Target, a YolD-like protein from Staphylococcus: MKVINPDMPVFSEDQLSILNDKITYIMHKNIFCILSYWHNGYIQNIEGLIDRINTLENYIAITKGHDNNEIKIPLNHIVNIDF

Starting design, a 94-residue minibinder: NSSSFAIILGFNLFDLQYLLESPDPNIRSYVRRIIQAKDREEGKRRIRDLIDYLKRRGFDVSDAEEAFERLEREDSPELMKEVMRLIVRAVRRQ

Predicted structure:
């Protein structure tokens, strides 16, 4: 499910705070989630579990629930997360 | 592992990323040192170092300084997060 978006998303401090709280909650509780992220002009979705967050390397690692594929997504590409 | 420790300290991930992407290599270096602190006391000392650096460079860090003084009196993950948020605001306002 792709939406064309040629520019990376820009969020307010409040929106980023909400996003931060959701991500940390999902990770702490190890909850299956749906992560929406910008990639090369498109918004893409991935379903899975958050494996880790690497702040030094600027990514979130998420593994699909069905095939153990790990995808590393830059933190500044994250658009939304649902659970 | 540095990422896990930053999460334990209660830092906002996006505040850290904003600072790690700073064009100022010294800001990037201070933030990396904060993330890599071995305990909360070392983390607070390294946050003080970043605040001091920003002040020397002419940033208005008065809000961050006030919050850091509160953090020194009553250490909490919420105050730690607030100090870093205020540092980001000071850098962004430049």

The site centers on a target helix carrying Glu13, Asp14, Leu16, Ser17, Leu19, Asn20, Asp21, Ile23 and Thr24. Nearby target residues include Ile53, Thr55, Leu56, Asn58, Leu75, Asn76, Ile78 and Ile81. Every structure and outcome here is a computer prediction, not a laboratory measurement. The starting design, which has no well-defined placement on the target, begins as the current lead.

## Variant 1: Phe14 to Asn

Phe14, in the binder's first helix, has no contacts that can be assigned yet. With Asn there, the design is predicted to bind more weakly. Its placement remains uncertain, so no specific interaction explains the drop, and the edit is discarded.

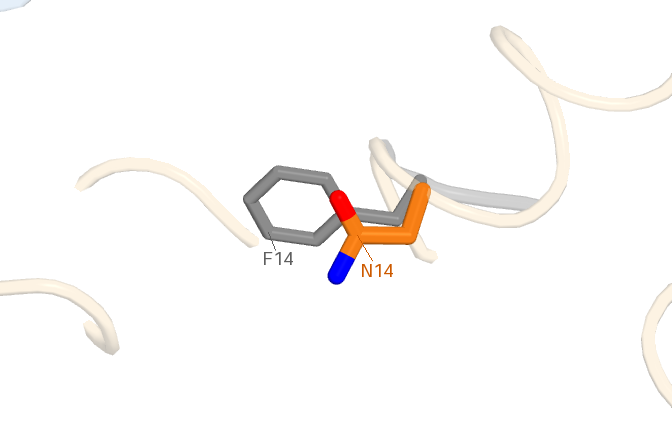
Phe14 to Asn, with the old binder overlaid on the new pose, the old side chain gray and the new one orange; target residues, blue in close-ups, are too distant to appear. These views use one predicted model apiece and draw its polar contacts as dashes; the text goes by what most predictions agree on, which may be fewer bonds.

## Variant 2: Leu16 to Gly, Glu21 to Lys

Both binder residues sit in the first helix, with no known partners. Predicted affinity decreases, and the binder still finds no settled position. Glycine tends to destabilize helices, but its effect cannot be separated from the charge reversal. Neither edit is kept.

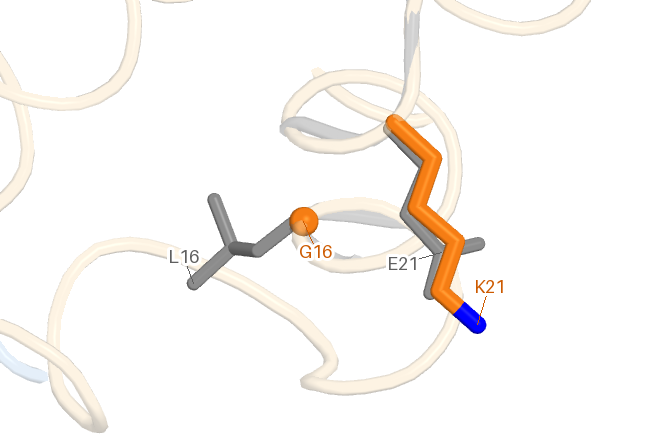
Leu16 to Gly and Glu21 to Lys, with the old binder overlaid on the new pose and no target residue near enough to draw.

## Variant 3: Glu21 to Tyr

The binder's Glu21, still without assignable contacts, becomes aromatic. Predicted affinity is essentially unchanged. Tyr21 lies against the target's Asn58 and hydrogen-bonds to it, but that evidently brings no net benefit, and the starting design remains the current lead.

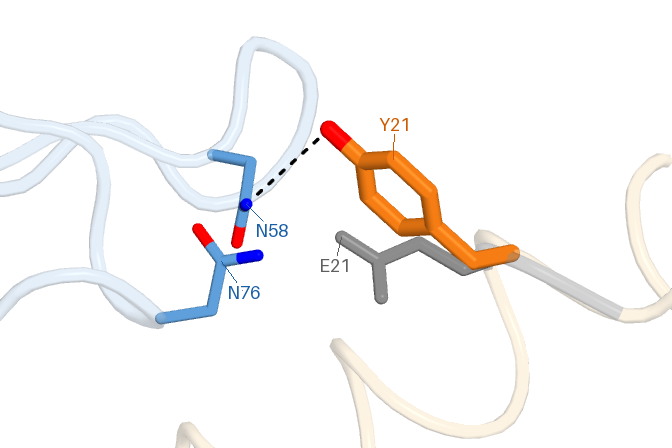
Glu21 to Tyr, shown with the target's Asn58 and Asn76.

## Variant 4: Phe11 to Met

Phe11 is another first-helix binder residue with no established partner. Changing it to Met is expected to enhance affinity, and this variant becomes the current lead.

The binder now has a defined placement, yet Met11 only grazes the target's Asn20, so its contacts do not explain the gain. Possibly a flexible side chain lets the helix settle more easily than a rigid ring does.

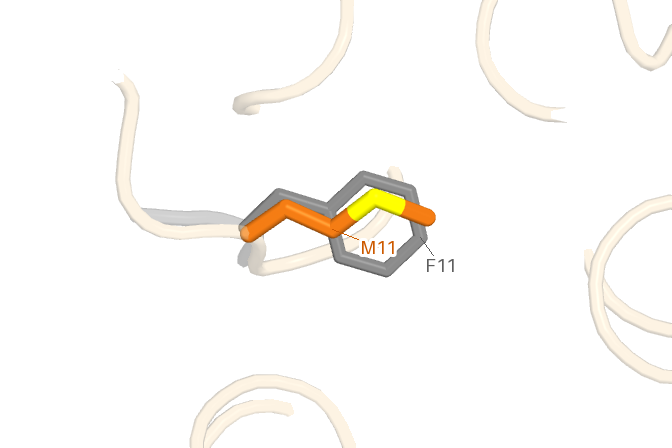
Phe11 to Met, with no target residue close enough to be drawn.

## Variant 5: Leu13 to Thr

The binder's Leu13 rests against the target's Ile53, and a backbone hydrogen bond links it to the target's Asn20. The Thr variant is predicted to bind much more weakly.

The defined placement is lost altogether. A likely reason is that Thr brings a polar hydroxyl to a hydrophobic surface, where it would shed water without finding a good partner. Leu13 stays.

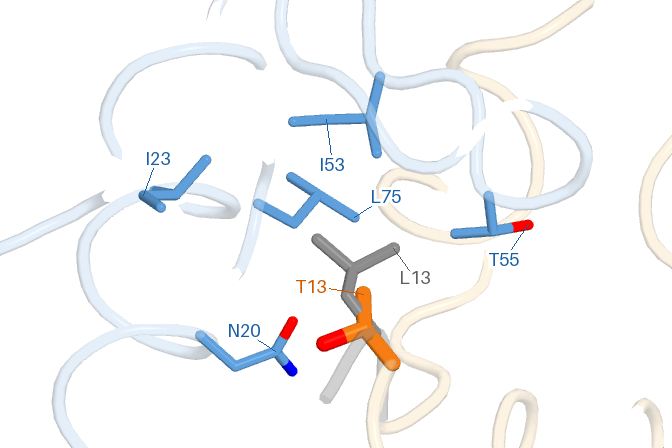
Leu13 to Thr, with the target's Asn20, Ile23, Ile53, Thr55 and Leu75.

## Variant 6: Gln17 to Val, Glu21 to Gln

In the binder's first helix, Gln17 contacts the target's Asn58, Leu75 and Asn76, while Glu21 just brushes that same Asn76. Together, the edits increase predicted affinity, and both pass into the current lead.

Val17 touches the target's Leu75, and Gln21 lightly meets its Asn58 and Asn76. The binder's Leu16 and Leu20 pick up the target's Thr55, while binder Phe14 leaves target Leu75. A nonpolar side chain plausibly suits that leucine, but removing the charge at position 21 could matter too, so neither edit can take the credit alone.

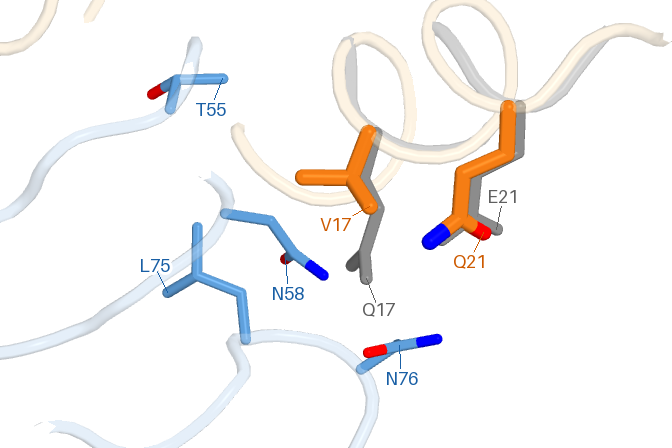
Gln17 to Val and Glu21 to Gln, with the target's Thr55, Asn58, Leu75 and Asn76.

## Variant 7: Asp15 to Phe

Asp15, in the binder's first helix, makes no consistent contact with the target. Replacing it with Phe produces a large increase in predicted affinity, and the variant takes over as the current lead.

Phe15 lies across the target's Glu13, Leu16 and Ser17, and the binder repositions. Its Leu13 now also reaches the target's Ile23, Thr55 and Leu75, while binder Ile7, Asn12 and Leu16 give up their packing against target Ile53, Asn20 and Thr55, respectively. The ring probably helps by covering exposed helix surface, and it also removes a negative charge near the target's acidic Glu13 and Asp14.

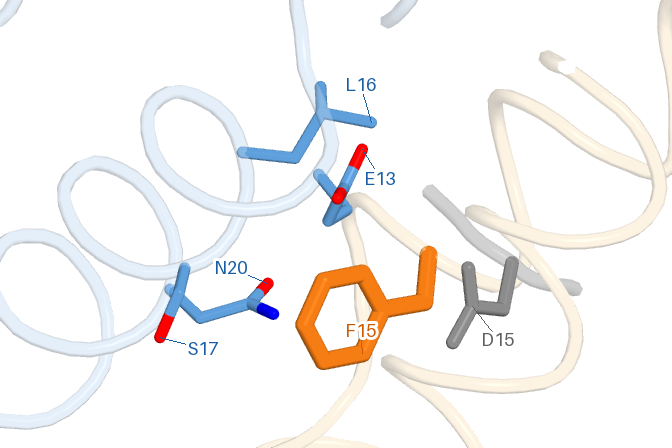
Asp15 to Phe, with the target's Glu13, Leu16, Ser17 and Asn20.

## Variant 8: Leu13 to Ile, Phe14 to Val

The binder's Leu13 touches the target's Ile23, Ile53, Thr55 and Leu75, and binder Phe14 nestles among target Leu16, Leu19, Asn20, Ile23, Ile78 and Ile81. Both have backbone hydrogen bonds to that Asn20. The pair of edits is expected to reduce affinity sharply.

The hydrogen bonds survive, but Ile13 loses the target's Ile23 and Thr55, and Val14 falls short of its Ile23, Ile78 and Ile81. The binder's Arg85 also loses a salt bridge to target Asp14. An underfilled hydrophobic pocket is the likely problem, although the edits are not separated here. Both are dropped.

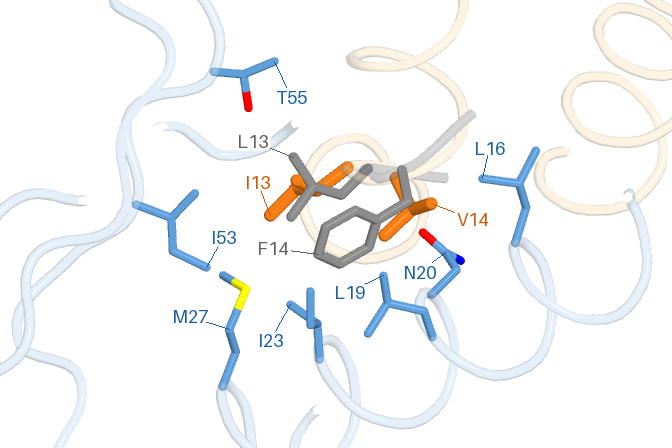
Leu13 to Ile and Phe14 to Val, with target residues including Leu16, Leu19, Asn20, Ile23 and Ile53.

## Variant 9: Ile35 to Phe

Ile35, in the binder's second helix, sits against the target's Thr55 and Leu56. With Phe, the design is predicted to bind more weakly, so Ile35 stays.

The ring keeps only target Thr55. The binder's Arg32 also loses target Leu56, and binder Leu13 loses target Ile23 and Thr55. This suggests that the extra bulk pries the neighboring contacts apart.

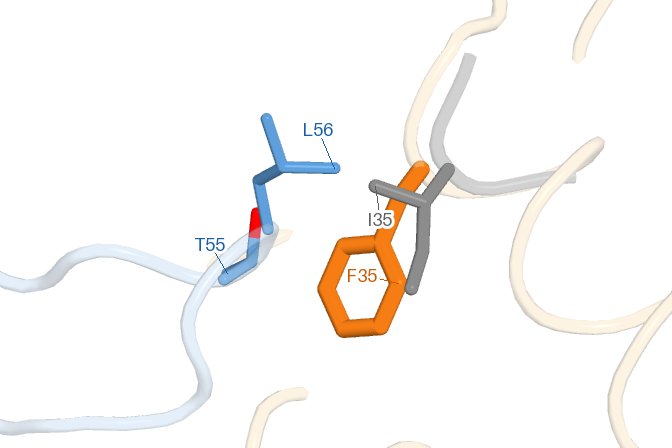
Ile35 to Phe, beside the target's Thr55 and Leu56.

## Variant 10: Arg89 to Lys

Arg89, in the binder's fifth helix, leans on the target's Glu13. Swapping in Lys leaves predicted affinity about level. Lys89 keeps both the contact and the positive charge, which probably makes the two interchangeable. The current lead retains Arg.

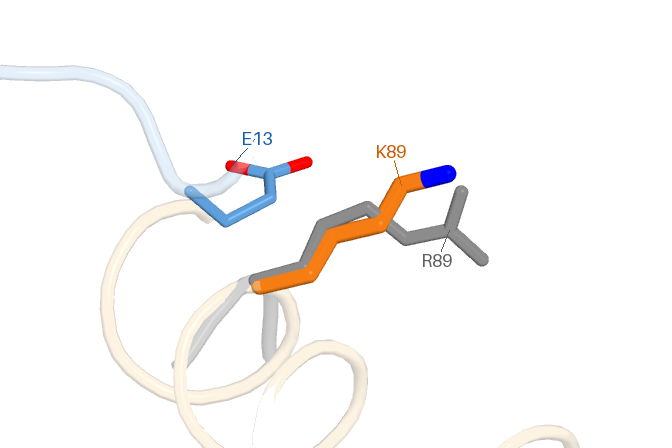
Arg89 to Lys, with the target's Glu13.

## Variant 11: Arg85 to Met

Also in the fifth helix, the binder's Arg85 touches the target's Glu13 and forms a salt bridge with its Asp14. The edit is expected to have little effect on affinity and is not adopted.

Met85 keeps the contact with target Glu13 but cannot form the bridge, while binder Arg89 gains one to that glutamate. Either the new ion pair compensates or the original contributes little.

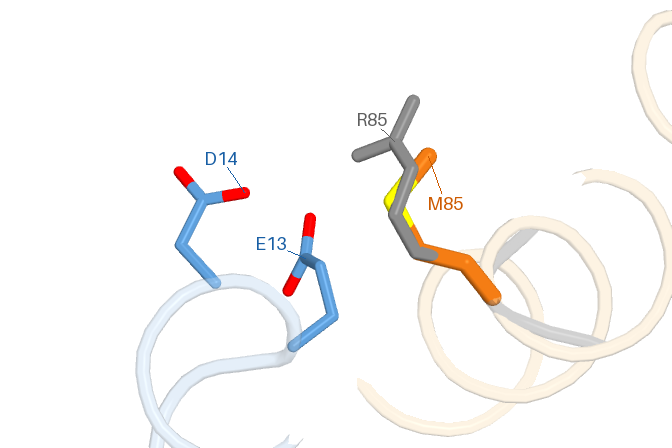
Arg85 to Met, with the target's Glu13 and Asp14.

## Variant 12: Met11 to Ser, Phe15 to Trp

The binder's Met11 skims the target's Asn20 and Thr24, and binder Phe15 covers target Glu13, Leu16 and Ser17. Predicted affinity decreases with these edits, and neither is kept.

Both new residues have the same partners as before. However, binder Phe14 loses target Ile81, and the salt bridges from binder Lys81 to target Asp21 and binder Arg85 to target Asp14 break, though binder Arg89 gains one to target Glu13. The larger ring may nudge the interface apart, but Ser11 could equally be responsible.

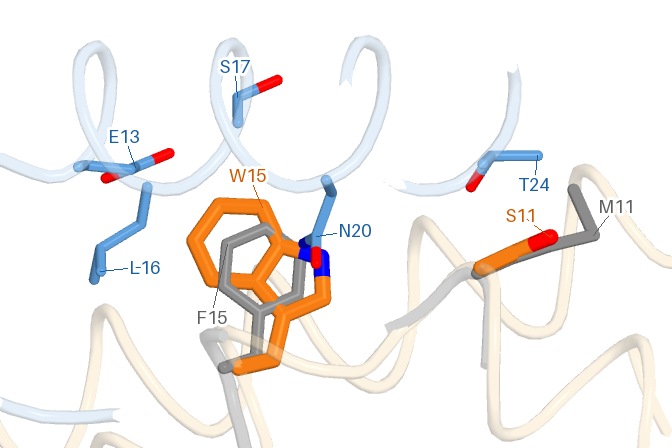
Met11 to Ser and Phe15 to Trp, with the target's Glu13, Leu16, Ser17, Asn20 and Thr24.

## Variant 13: Met11 to Leu, Phe15 to Ile

Again the edits replace the binder's Met11, lightly touching target Asn20 and Thr24, and its Phe15, lying over target Glu13, Leu16 and Ser17. This variant is predicted to bind far more weakly and is set aside.

Leu11 only grazes the target's Asn20, and Ile15 finds no steady partner. The binder moves, and its Leu13 loses the target's Ile23, Thr55 and Leu75, the very contacts that arrived with Phe15. New contacts from binder Asn12 and Phe14 do not make up for it. This hints that the ring holds the binder in position, though a role for Leu11 cannot be excluded.

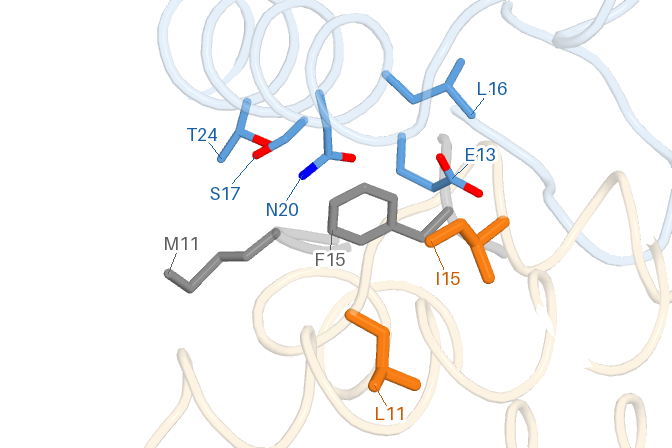
Met11 to Leu and Phe15 to Ile, with the target's Glu13, Leu16, Ser17, Asn20 and Thr24.

## Variant 14: Asn12 to Thr

Asn12, in the binder's first helix, has only a glancing contact with the target's Asn20. Predicted affinity hardly moves with Thr. The new residue is just as peripheral, which may explain the tolerance, although binder Phe15 slips off target Glu13. The current lead keeps Asn12.

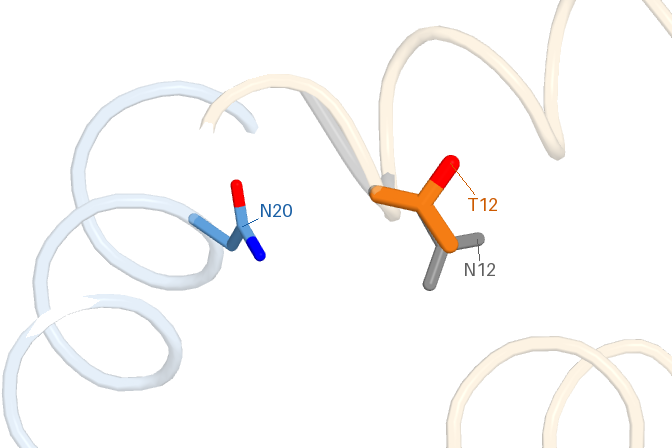
Asn12 to Thr, near the target's Asn20.

## Variant 15: Leu13 to Val, Arg85 to Lys

The binder's Leu13 contacts target Ile23, Ile53, Thr55 and Leu75, and its Arg85 touches target Glu13 and pairs with target Asp14. The variant is predicted to bind about as tightly as the current lead, which stays in place.

Lys85 preserves the salt bridge. Val13 keeps the backbone hydrogen bond to target Asn20 but loses target Ile23 and Thr55. Its neighbors appear to compensate: binder Phe14 reaches target Leu75, and binder Leu16 and Leu20 reach target Thr55.

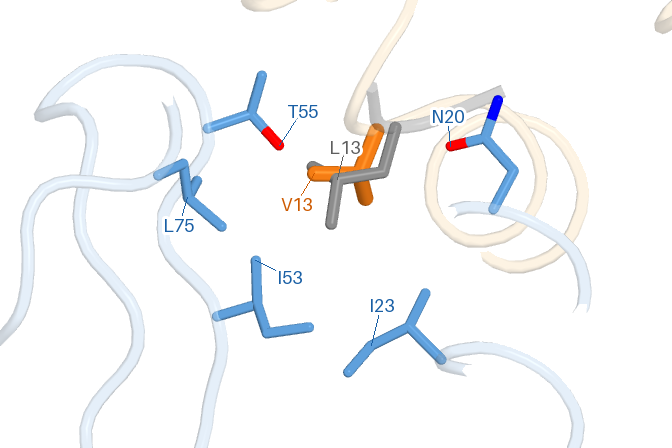
Leu13 to Val, with the target's Asn20, Ile23, Ile53, Thr55 and Leu75.

## Variant 16: Val88 to Leu

Val88, in the binder's fifth helix, rests on the target's Glu13. Lengthening it to Leu is expected to reduce affinity, so Val88 stays.

Leu88 keeps that contact, and binder Tyr18 and Leu20 gain target Asn76 and Thr55, respectively. But binder Phe14 loses target Ile81, binder Phe15 loses target Glu13, and binder Arg92 no longer rests on target Ser12. The bigger side chain probably crowds a snug spot.

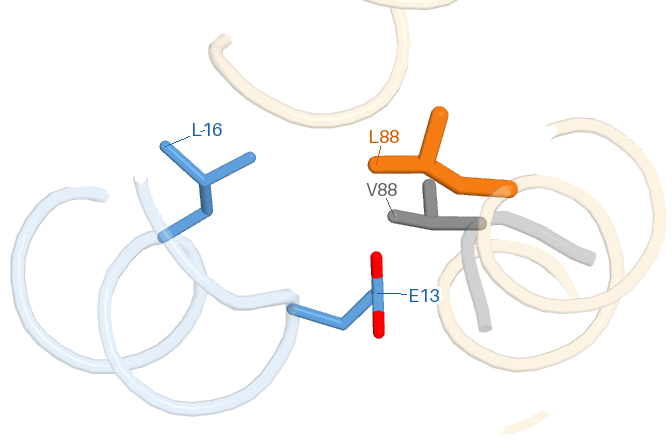
Val88 to Leu, with the target's Glu13 and Leu16.

## Variant 17: Arg92 to Gln

Near the binder's C-terminus, Arg92 hydrogen-bonds to the backbone of target Phe11, touches target Ser12 and forms a salt bridge with target Glu13. With Gln, predicted affinity stays much the same, and the edit is not carried forward.

Gln92 still touches the target's Ser12 and hydrogen-bonds to the backbone of its Phe11 and Glu13, while binder Arg89 takes over the salt bridge. The charge at position 92 therefore seems replaceable.

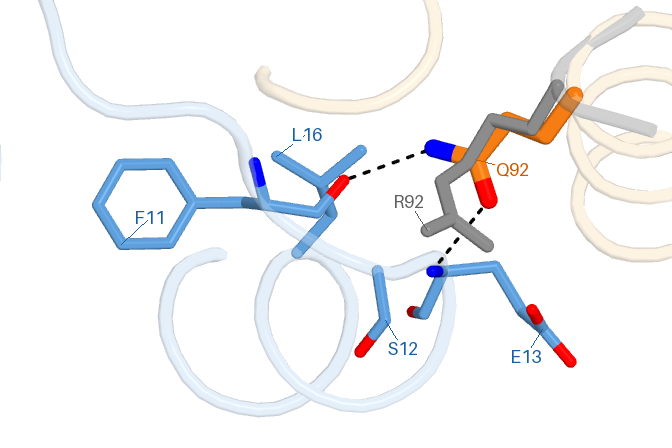
Arg92 to Gln, with the target's Phe11, Ser12, Glu13 and Leu16.

## Variant 18: Leu13 to Val

The binder's Leu13, in contact with target Ile23, Ile53, Thr55 and Leu75, now changes to Val alone. Predicted affinity shows no clear change, and Leu13 is retained.

Val13 holds on to target Ile53 and Leu75 and the backbone bond to target Asn20, with binder Phe14, Leu16 and Leu20 filling in as in variant 15. Val and Thr are similar in shape, so polarity probably explains variant 5, although that used an earlier lead. The tolerance also points toward Phe14 to Val as the main problem in variant 8, though Ile13 is never tested alone.

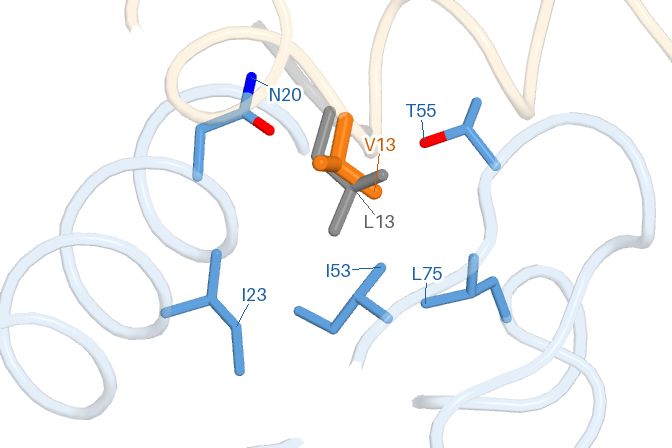
Leu13 to Val alone, with the target's Asn20, Ile23, Ile53, Thr55 and Leu75.

## The final design

The best design overall is variant 7, carrying Phe11 to Met, Asp15 to Phe, Gln17 to Val and Glu21 to Gln. It has a confidently modelled interface and is predicted to bind far more tightly than the start.

Final sequence: NSSSFAIILGMNLFFLVYLLQSPDPNIRSYVRRIIQAKDREEGKRRIRDLIDYLKRRGFDVSDAEEAFERLEREDSPELMKEVMRLIVRAVRRQ

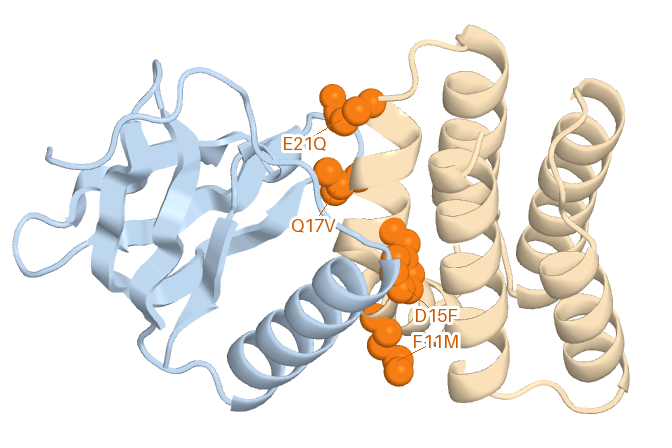
The final complex, with the target pale blue, the binder pale orange and side chains that differ from the start as orange spheres.

## What this target wants

The predictions favor a hydrophobic core at binder positions 13 to 15. Position 13 suits a nonpolar Leu or Val against the target's Ile53 and Leu75, rather than a polar Thr. Position 14 appears to need a large ring reaching the target's Ile23, Ile78 and Ile81. Phe at position 15, lying over the target's Glu13, Leu16 and Ser17, gives the largest predicted gain, while Trp and Ile fare worse, each alongside another edit.

Around that core, the predictions favor Met over Phe at binder position 11, and Val17 together with Gln21 near the target's Leu75 and Asn76. The binder's fifth helix offers basic residues to the target's Glu13, Asp14 and Asp21, but the charge at position 85 or 92 can be removed singly at little predicted cost. Extra bulk at binder positions 35 and 88 is best avoided, since in the models it loosens the surrounding core contacts.